# A minibinder for a Methanobrevibacter dimerisation domain protein

A loop phenylalanine is the lone aromatic residue in this site, a patch of leucines, prolines and polar side chains on the plant O-methyltransferase dimerisation domain-containing protein from Methanobrevibacter. An 83-residue minibinder meets the patch with helices 2 and 3.

Target sequence: MDEEKANLIAYVKSGKNRLKVLEIIKKHKKLVFASDIADEVGIRVNHMGTLLRELAEKGLLNNPNPSNKRQKLYQISEKGKEILNYFKE

Starting design: SNPYEGLFKRPEDRRIYRRVIARVQRKLKKLGIEFTKKSQLEAYKQISYVMPALRESVRNNPKEGEIFMENLANAIVDAIKDQ

Predicted complex (target, then binder):
């Protein structure tokens, strides 16, 4: 396991709801808004938006419309899938 | 040729829809996966849901619009592969 992967695993483990959000987004198998999943995770939409942005900054999610400040969409990235596979083992 | 194209009232949206569907068809062909009626409905649902955001990207930032269509097509193909 390389150092960058180990650091991302630790990051996902250390934050509240990080793993749960990644799992839920992967399950949806589509692009989602923060509002699509906030209730399922049990946090407010504004908090979900912050969390999604942070996960995308780490490369764990794709945000294909970064210029749109209001209608931000997210999907699981290939790196995000790789990290989730570690937690399934 | 896709049965759901006519459900988009804006000609602009129909053009965008065709562009995403063409990407999905090409990717499925490369994988040897049939684009069934059920899968065409799934593609329609995903595209229609994000169409307002996708239209905005295509209008205002064509390069971002291309990336968005590519990511959307990949998500649709992944969903079809898991059926």
């Amino acid at each position: 396991m390389d150092e960058e992967k180990a650091n991302l695993i630790a990051y996902v483990k250390s934050g509240k709801n990080r793993l749960k959000v990644l799992e839920i987004i992967k399950k949806h198998k589509k692009l989602v808004f923060a509002s699509d999943i906030a209730d399922e995770v049990g946090i407010r939409v504004n908090h979900m938006g912050t969390l999604l942005r942070e996960l995308a900054e780490k490369g764990l999610l794709n945000n294909p419309n970064p210029s749109n400040k209001r209608q931000k969409l997210y999907q699981i990235s290939e790196k995000g899938k790789e990290i989730l596979n570690y937690f399934k083992e | 040729s896709n049965p759901y194209e006519g459900l988009f009232k804006r000609p602009e949206d129909r053009r965008i829809y065709r562009r995403v569907i063409a990407r999905v068809q090409r990717k499925l062909k490369k994988l040897g996966i049939e684009f069934t009626k059920k899968s065409q409905l799934e593609a329609y649902k995903q595209i229609s849901y994000v169409m307002p955001a996708l239209r905005e990207s295509v209008r205002n930032n064509p390069k971002e619009g291309e990336i968005f269509m590519e990511n959307l097509a990949n998500a649709i193909v992944d969903a079809i592969k898991d059926q």

Every statement about binding here is computed from predicted structures, and nothing is measured. Each variant is made from the template, the best design up to that point, and compared with it. Substitutions are always in the binder.

## E56Q

E56, on helix 2, hydrogen-bonds to target N68. The E56Q variant's predicted affinity falls sharply, and the template stays. The model cannot place this binder confidently. Glutamine is similar in size to glutamate, so the lost charge may be responsible.

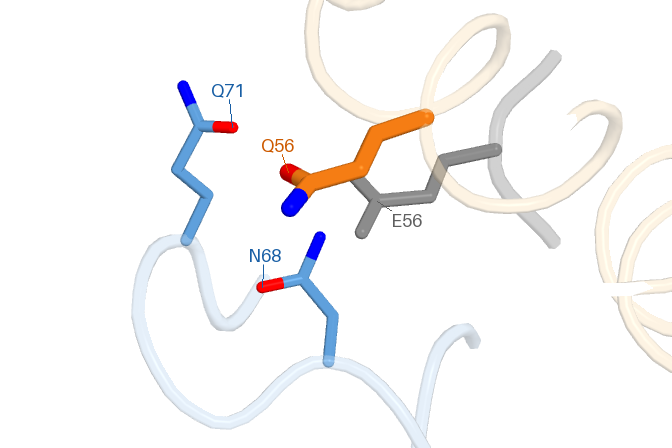
E56Q, with the old side chain in gray, the new one in orange and target N68 and Q71 in blue. Here and below, any dashes link polar atoms that lie close in one sampled model; the discussion ignores those that don't recur across predictions.

## P11A+Y17F

P11 and Y17 sit in helix 1, without steady target contact. The model suggests that P11A+Y17F raises affinity, and the variant becomes the template. Neither new residue engages the target, so contacts do not explain the gain.

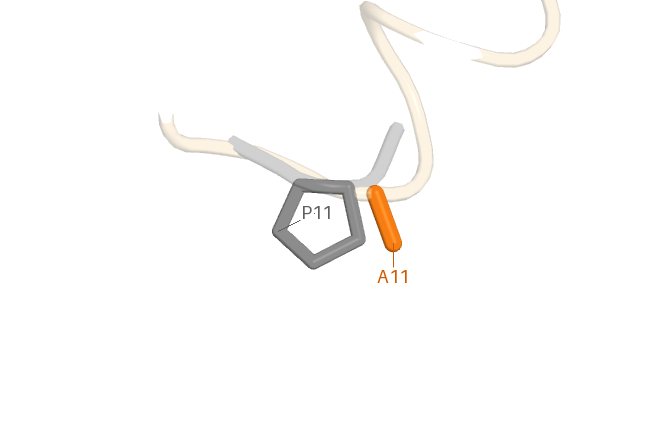
P11A, with no target residue near enough to draw.

## Q46E+A75E+D78E

On helix 2, Q46 hydrogen-bonds to the target's K29 backbone and rests against its K30. On helix 3, A75 grazes target K29, K30 and Q75, while D78 forms a salt bridge with target K81. With all three changed to glutamate, the modelled complex is much weaker, so the template stands.

E75 gains packing on target K30 and Q75 and a hydrogen bond to the latter. However, the bonds from positions 46 and 78 disappear, as does binder N71's backbone bond to target Q75. These losses probably outweigh the gain.

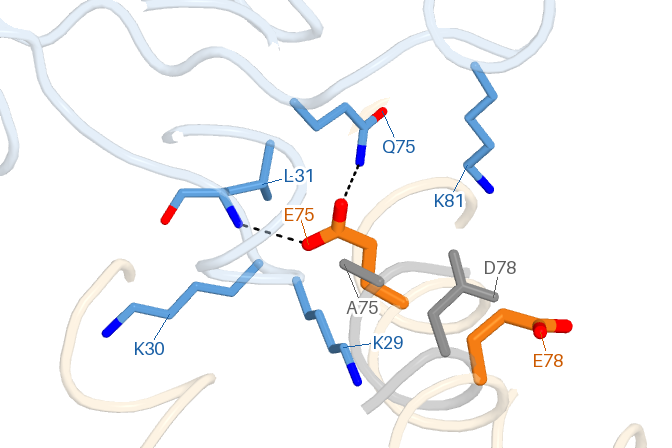
A75E and D78E near target K29, K30, Q75 and K81.

## Q46R+Y49W+E64V

Q46 contacts target K29 and K30, and Y49 lies against target F33 and D36, hydrogen-bonding to the latter. E64, on helix 3, covers target N65 to S67 and hydrogen-bonds to that serine's backbone and side chain. The computed change in binding is a large decrease, and the variant is dropped. No reliable pose emerges to show which substitution does the damage.

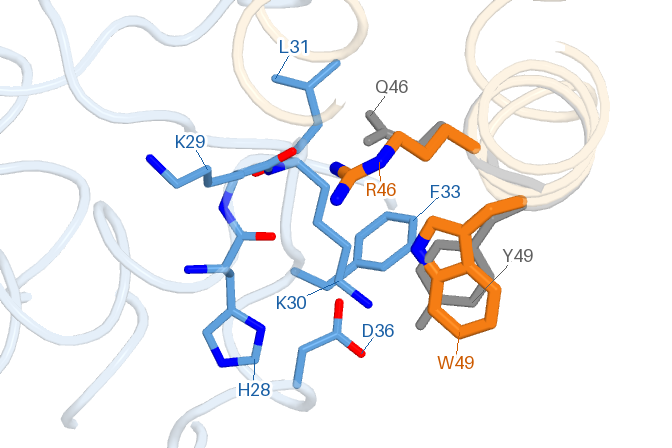
Y49W and Q46R laid onto the earlier pose, near target K29, K30, F33 and D36.

## L72R

L72, on helix 3, touches target L31. With arginine here, predicted binding deteriorates greatly, and leucine stays. The binder has no well-defined placement, plausibly because a charged group is costly to bury against a leucine.

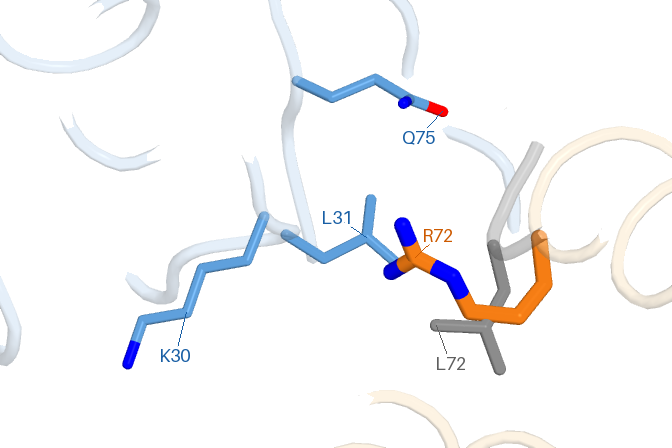
L72R beside target K30, L31 and Q75.

## N71L

N71, on helix 3, lies against target P64 and Q75, and its backbone hydrogen-bonds to that glutamine. In the modelled complex, N71L binds more favorably than the template and replaces it. Leucine keeps the backbone bond and now packs against target N62 and P64. A nonpolar side chain likely suits the proline ring better than an amide does.

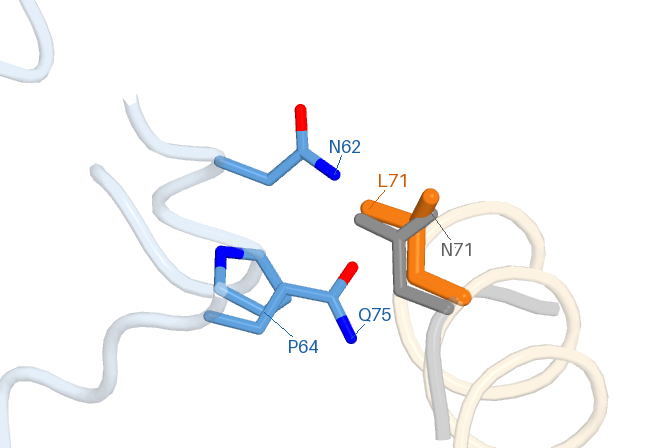
N71L beside target N62, P64 and Q75.

## Y49N

Y49, on helix 2, meets target F33 and hydrogen-bonds to target D36. The Y49N variant's predicted affinity is about the same, and the template keeps tyrosine. Asparagine only brushes target L31, F33 and D36, suggesting that the tyrosine's contacts bring little net benefit.

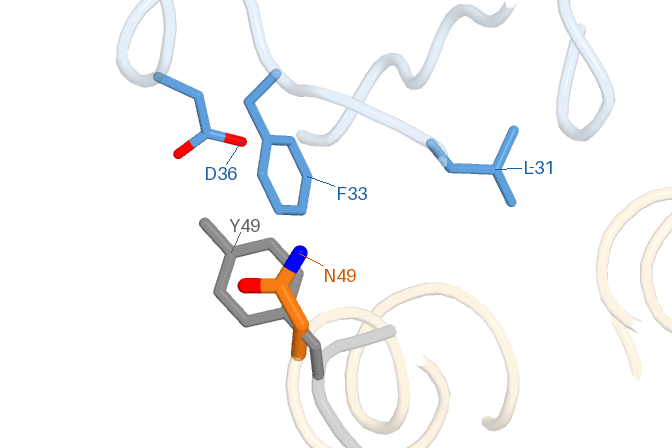
Y49N near target L31, F33 and D36.

## E64D

E64 lies along the target's N65 to S67 loop, hydrogen-bonding to the serine. The model puts affinity far lower with E64D, which is discarded. Aspartate scarcely reaches target S67, and binder A53 loses contact with target Q71. Since the charge is unchanged, the shorter reach is the likely cause.

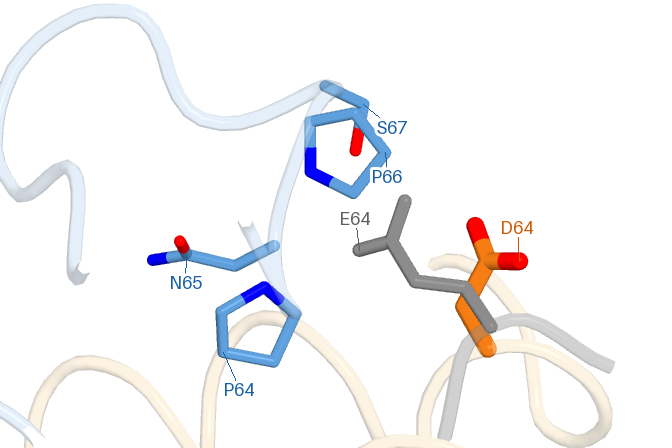
E64D beside target P64, N65, P66 and S67.

## F68M+L72M

On helix 3, F68 nestles among target L31, P64, N65 and L73, and L72 shares the L31 contact. When both become methionine, the predicted complex is weaker, and the template stays.

M68 retains only target P64 and N65, while M72 just grazes target L31. Binder Y49 gains a hydrogen bond to the target's F33 backbone, but binder Q46 and L71 lose theirs. The flexible methionines seem to cover the target's leucines less well.

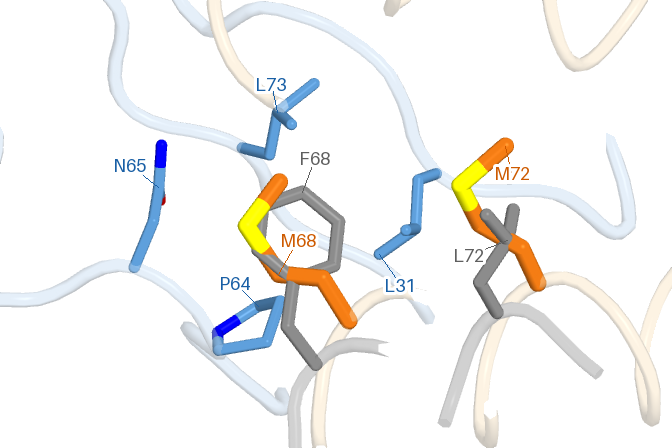
F68M+L72M among target L31, P64, N65 and L73.

## E56D+E64L

In this template, E56 hydrogen-bonds to target N68 and forms a salt bridge with target R70, while E64 holds the target's N65 to S67 loop. Computed binding shows a steep decrease, so neither substitution is kept. Both new residues make only glancing contact, and binder A53 leaves target Q71. The missing polar bonds probably account for the drop.

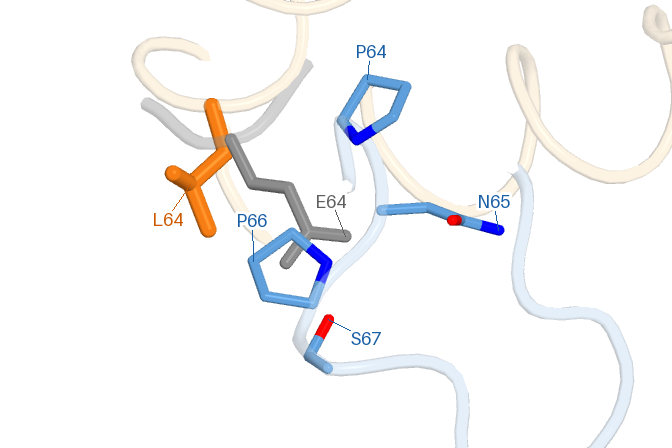
E64L beside target P64, N65, P66 and S67.

## F68Y+L71F

F68 contacts target L31, P64, N65 and L73, and L71 sits against target N62 and P64. Relative to the template, predicted binding worsens greatly, and the pair is set aside. The model finds no dependable pose. The added hydroxyl, the new ring or both may crowd the area around target P64.

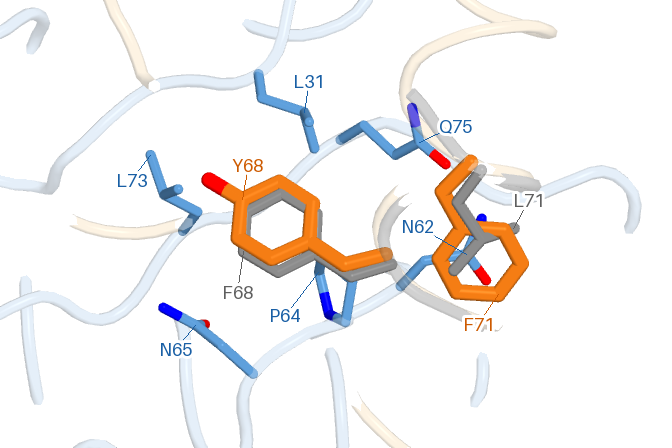
F68Y+L71F among target L31, N62, P64 and L73.

## E64H

E64 hydrogen-bonds to the backbone and side chain of target S67. In the model, E64H binds far less favorably than the template, which is retained. Histidine only skims the serine, and binder A53 again loses target Q71. The ring apparently cannot reproduce the carboxylate's bonding geometry.

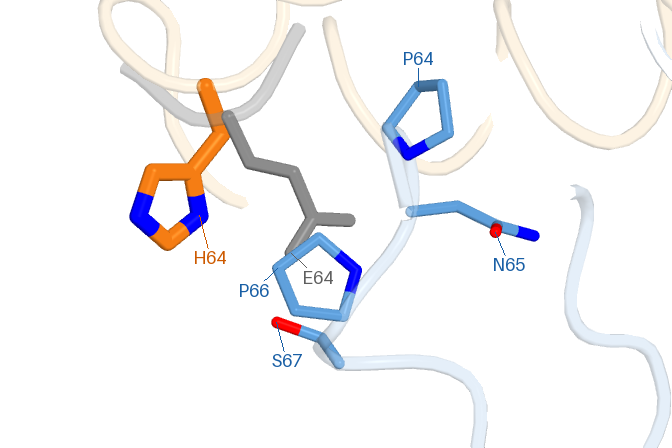
E64H beside target P64, N65, P66 and S67.

## E34P+A53P+M69I

A53, on helix 2, touches target Q71. Binder E34, in a loop, and M69, on helix 3, have no steady target contact. The variant's predicted affinity increases, making it the new template.

P53 packs against target F33 and L73 as well as Q71, while the other two positions remain out of contact. The proline ring may fill nonpolar space that alanine leaves open, though no variant isolates its contribution.

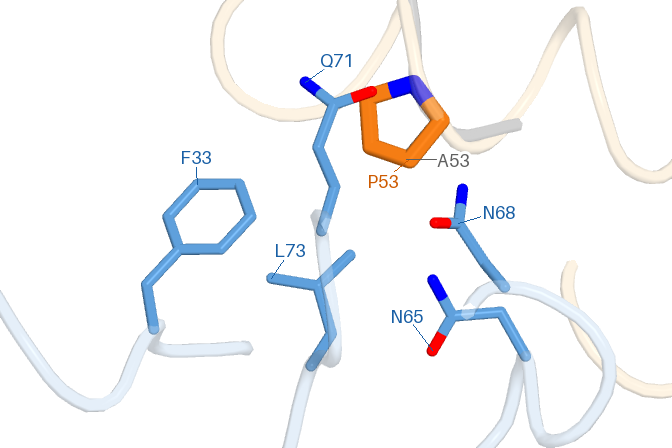
A53P near target F33, Q71 and L73.

## V50M+E56H

On helix 2, V50 rests on target L73 and E56 hydrogen-bonds to target N68. The model suggests that V50M+E56H leaves affinity much lower, so the template is unchanged.

M50 additionally reaches target L31, and H56 touches target N68 without bonding. Binder Q46 and L71 lose their hydrogen bonds, and L71 trades target N62 for Q75. Extra bulk may shift the binder, although losing E56 could be enough, as E56Q suggests.

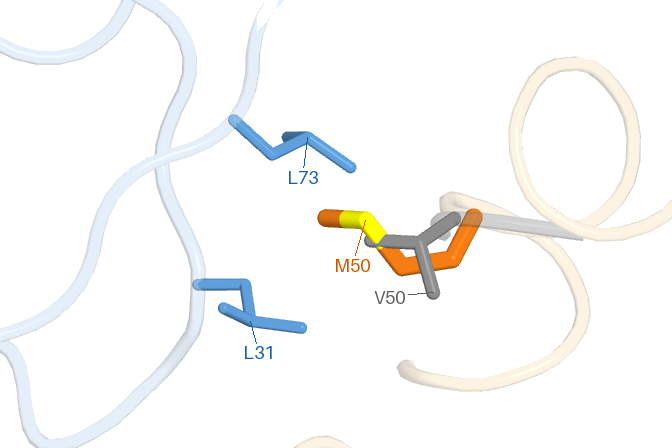
V50M beside target L31 and L73.

## L71I

L71 packs against target N62 and P64, with a backbone hydrogen bond to target Q75. When isoleucine is introduced, the modelled complex is weaker, and leucine stays. I71 touches target P64 and Q75 but loses both the N62 contact and the bond. Branching nearer the backbone probably fits less well.

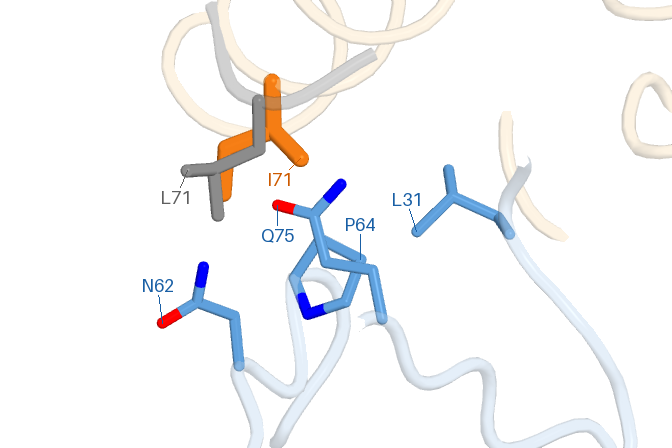
L71I near target L31, N62, P64 and Q75.

## S39A+D82S

S39, on helix 2, makes no lasting target contact, while D82, on helix 3, forms a salt bridge with target K29. Computed binding shows essentially no change, and the template is kept. A39 remains out of contact, and S82 still touches the lysine without the bridge. That charge pair seems dispensable, perhaps because water competes for it.

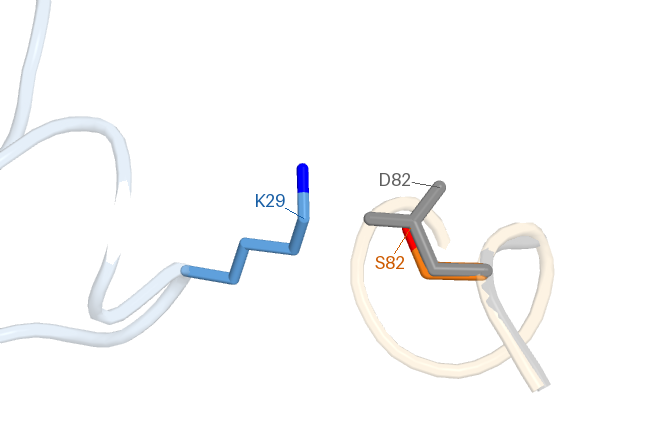
D82S beside target K29.

## E64N

E64 rests on target N65 and P66 and hydrogen-bonds to target S67. With asparagine, predicted binding falls far below the template's, and glutamate stays. N64 hardly touches the serine, presumably because it is too short, and it also lacks the charge.

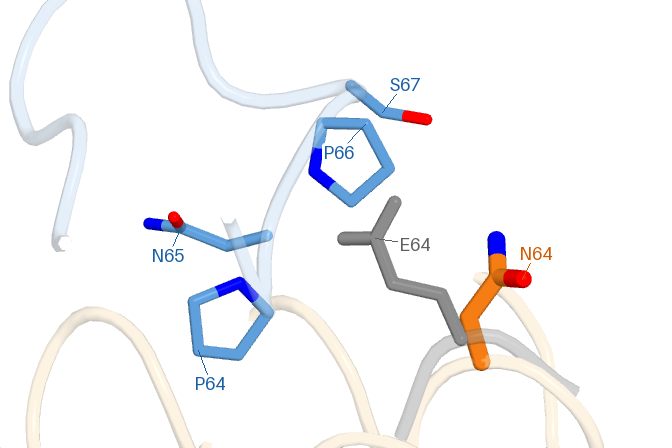
E64N beside target P64, N65, P66 and S67.

## P11A+Y17F+E34P+A53P+M69I+N71L

The best design overall carries these six substitutions. It has a confidently modelled interface and is predicted to bind far better than the starting design.

Final design: SNPYEGLFKRAEDRRIFRRVIARVQRKLKKLGIPFTKKSQLEAYKQISYVMPPLRESVRNNPKEGEIFIELLANAIVDAIKDQ

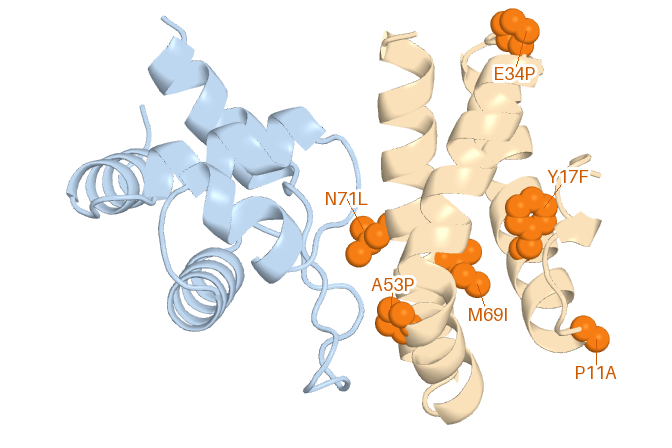
The final complex, with the target pale blue, the binder pale orange and side chains that differ from the start as orange spheres.

## What the predictions favor

The predictions favor a nonpolar center flanked by two glutamates. E64 appears to need both its length and its carboxylate to bond with target S67, since aspartate, asparagine and histidine all fare far worse. E56, facing target N68, does not tolerate even glutamine.

In the center, binder V50, F68 and L72 cover target L31 and L73. Leucine is preferred to asparagine or isoleucine at position 71, against target N62 and P64. P53 extends the packing to target F33, though it is supported only in combination, as are the substitutions away from the interface. Q46's bond to the target's K29 backbone is lost in several poorer variants and seems worth keeping, whereas positions 49 and 82 accept smaller polar residues.

The changes to avoid are replacing either glutamate, putting arginine at position 72, and swapping the central residues for paired methionines or bulkier aromatics.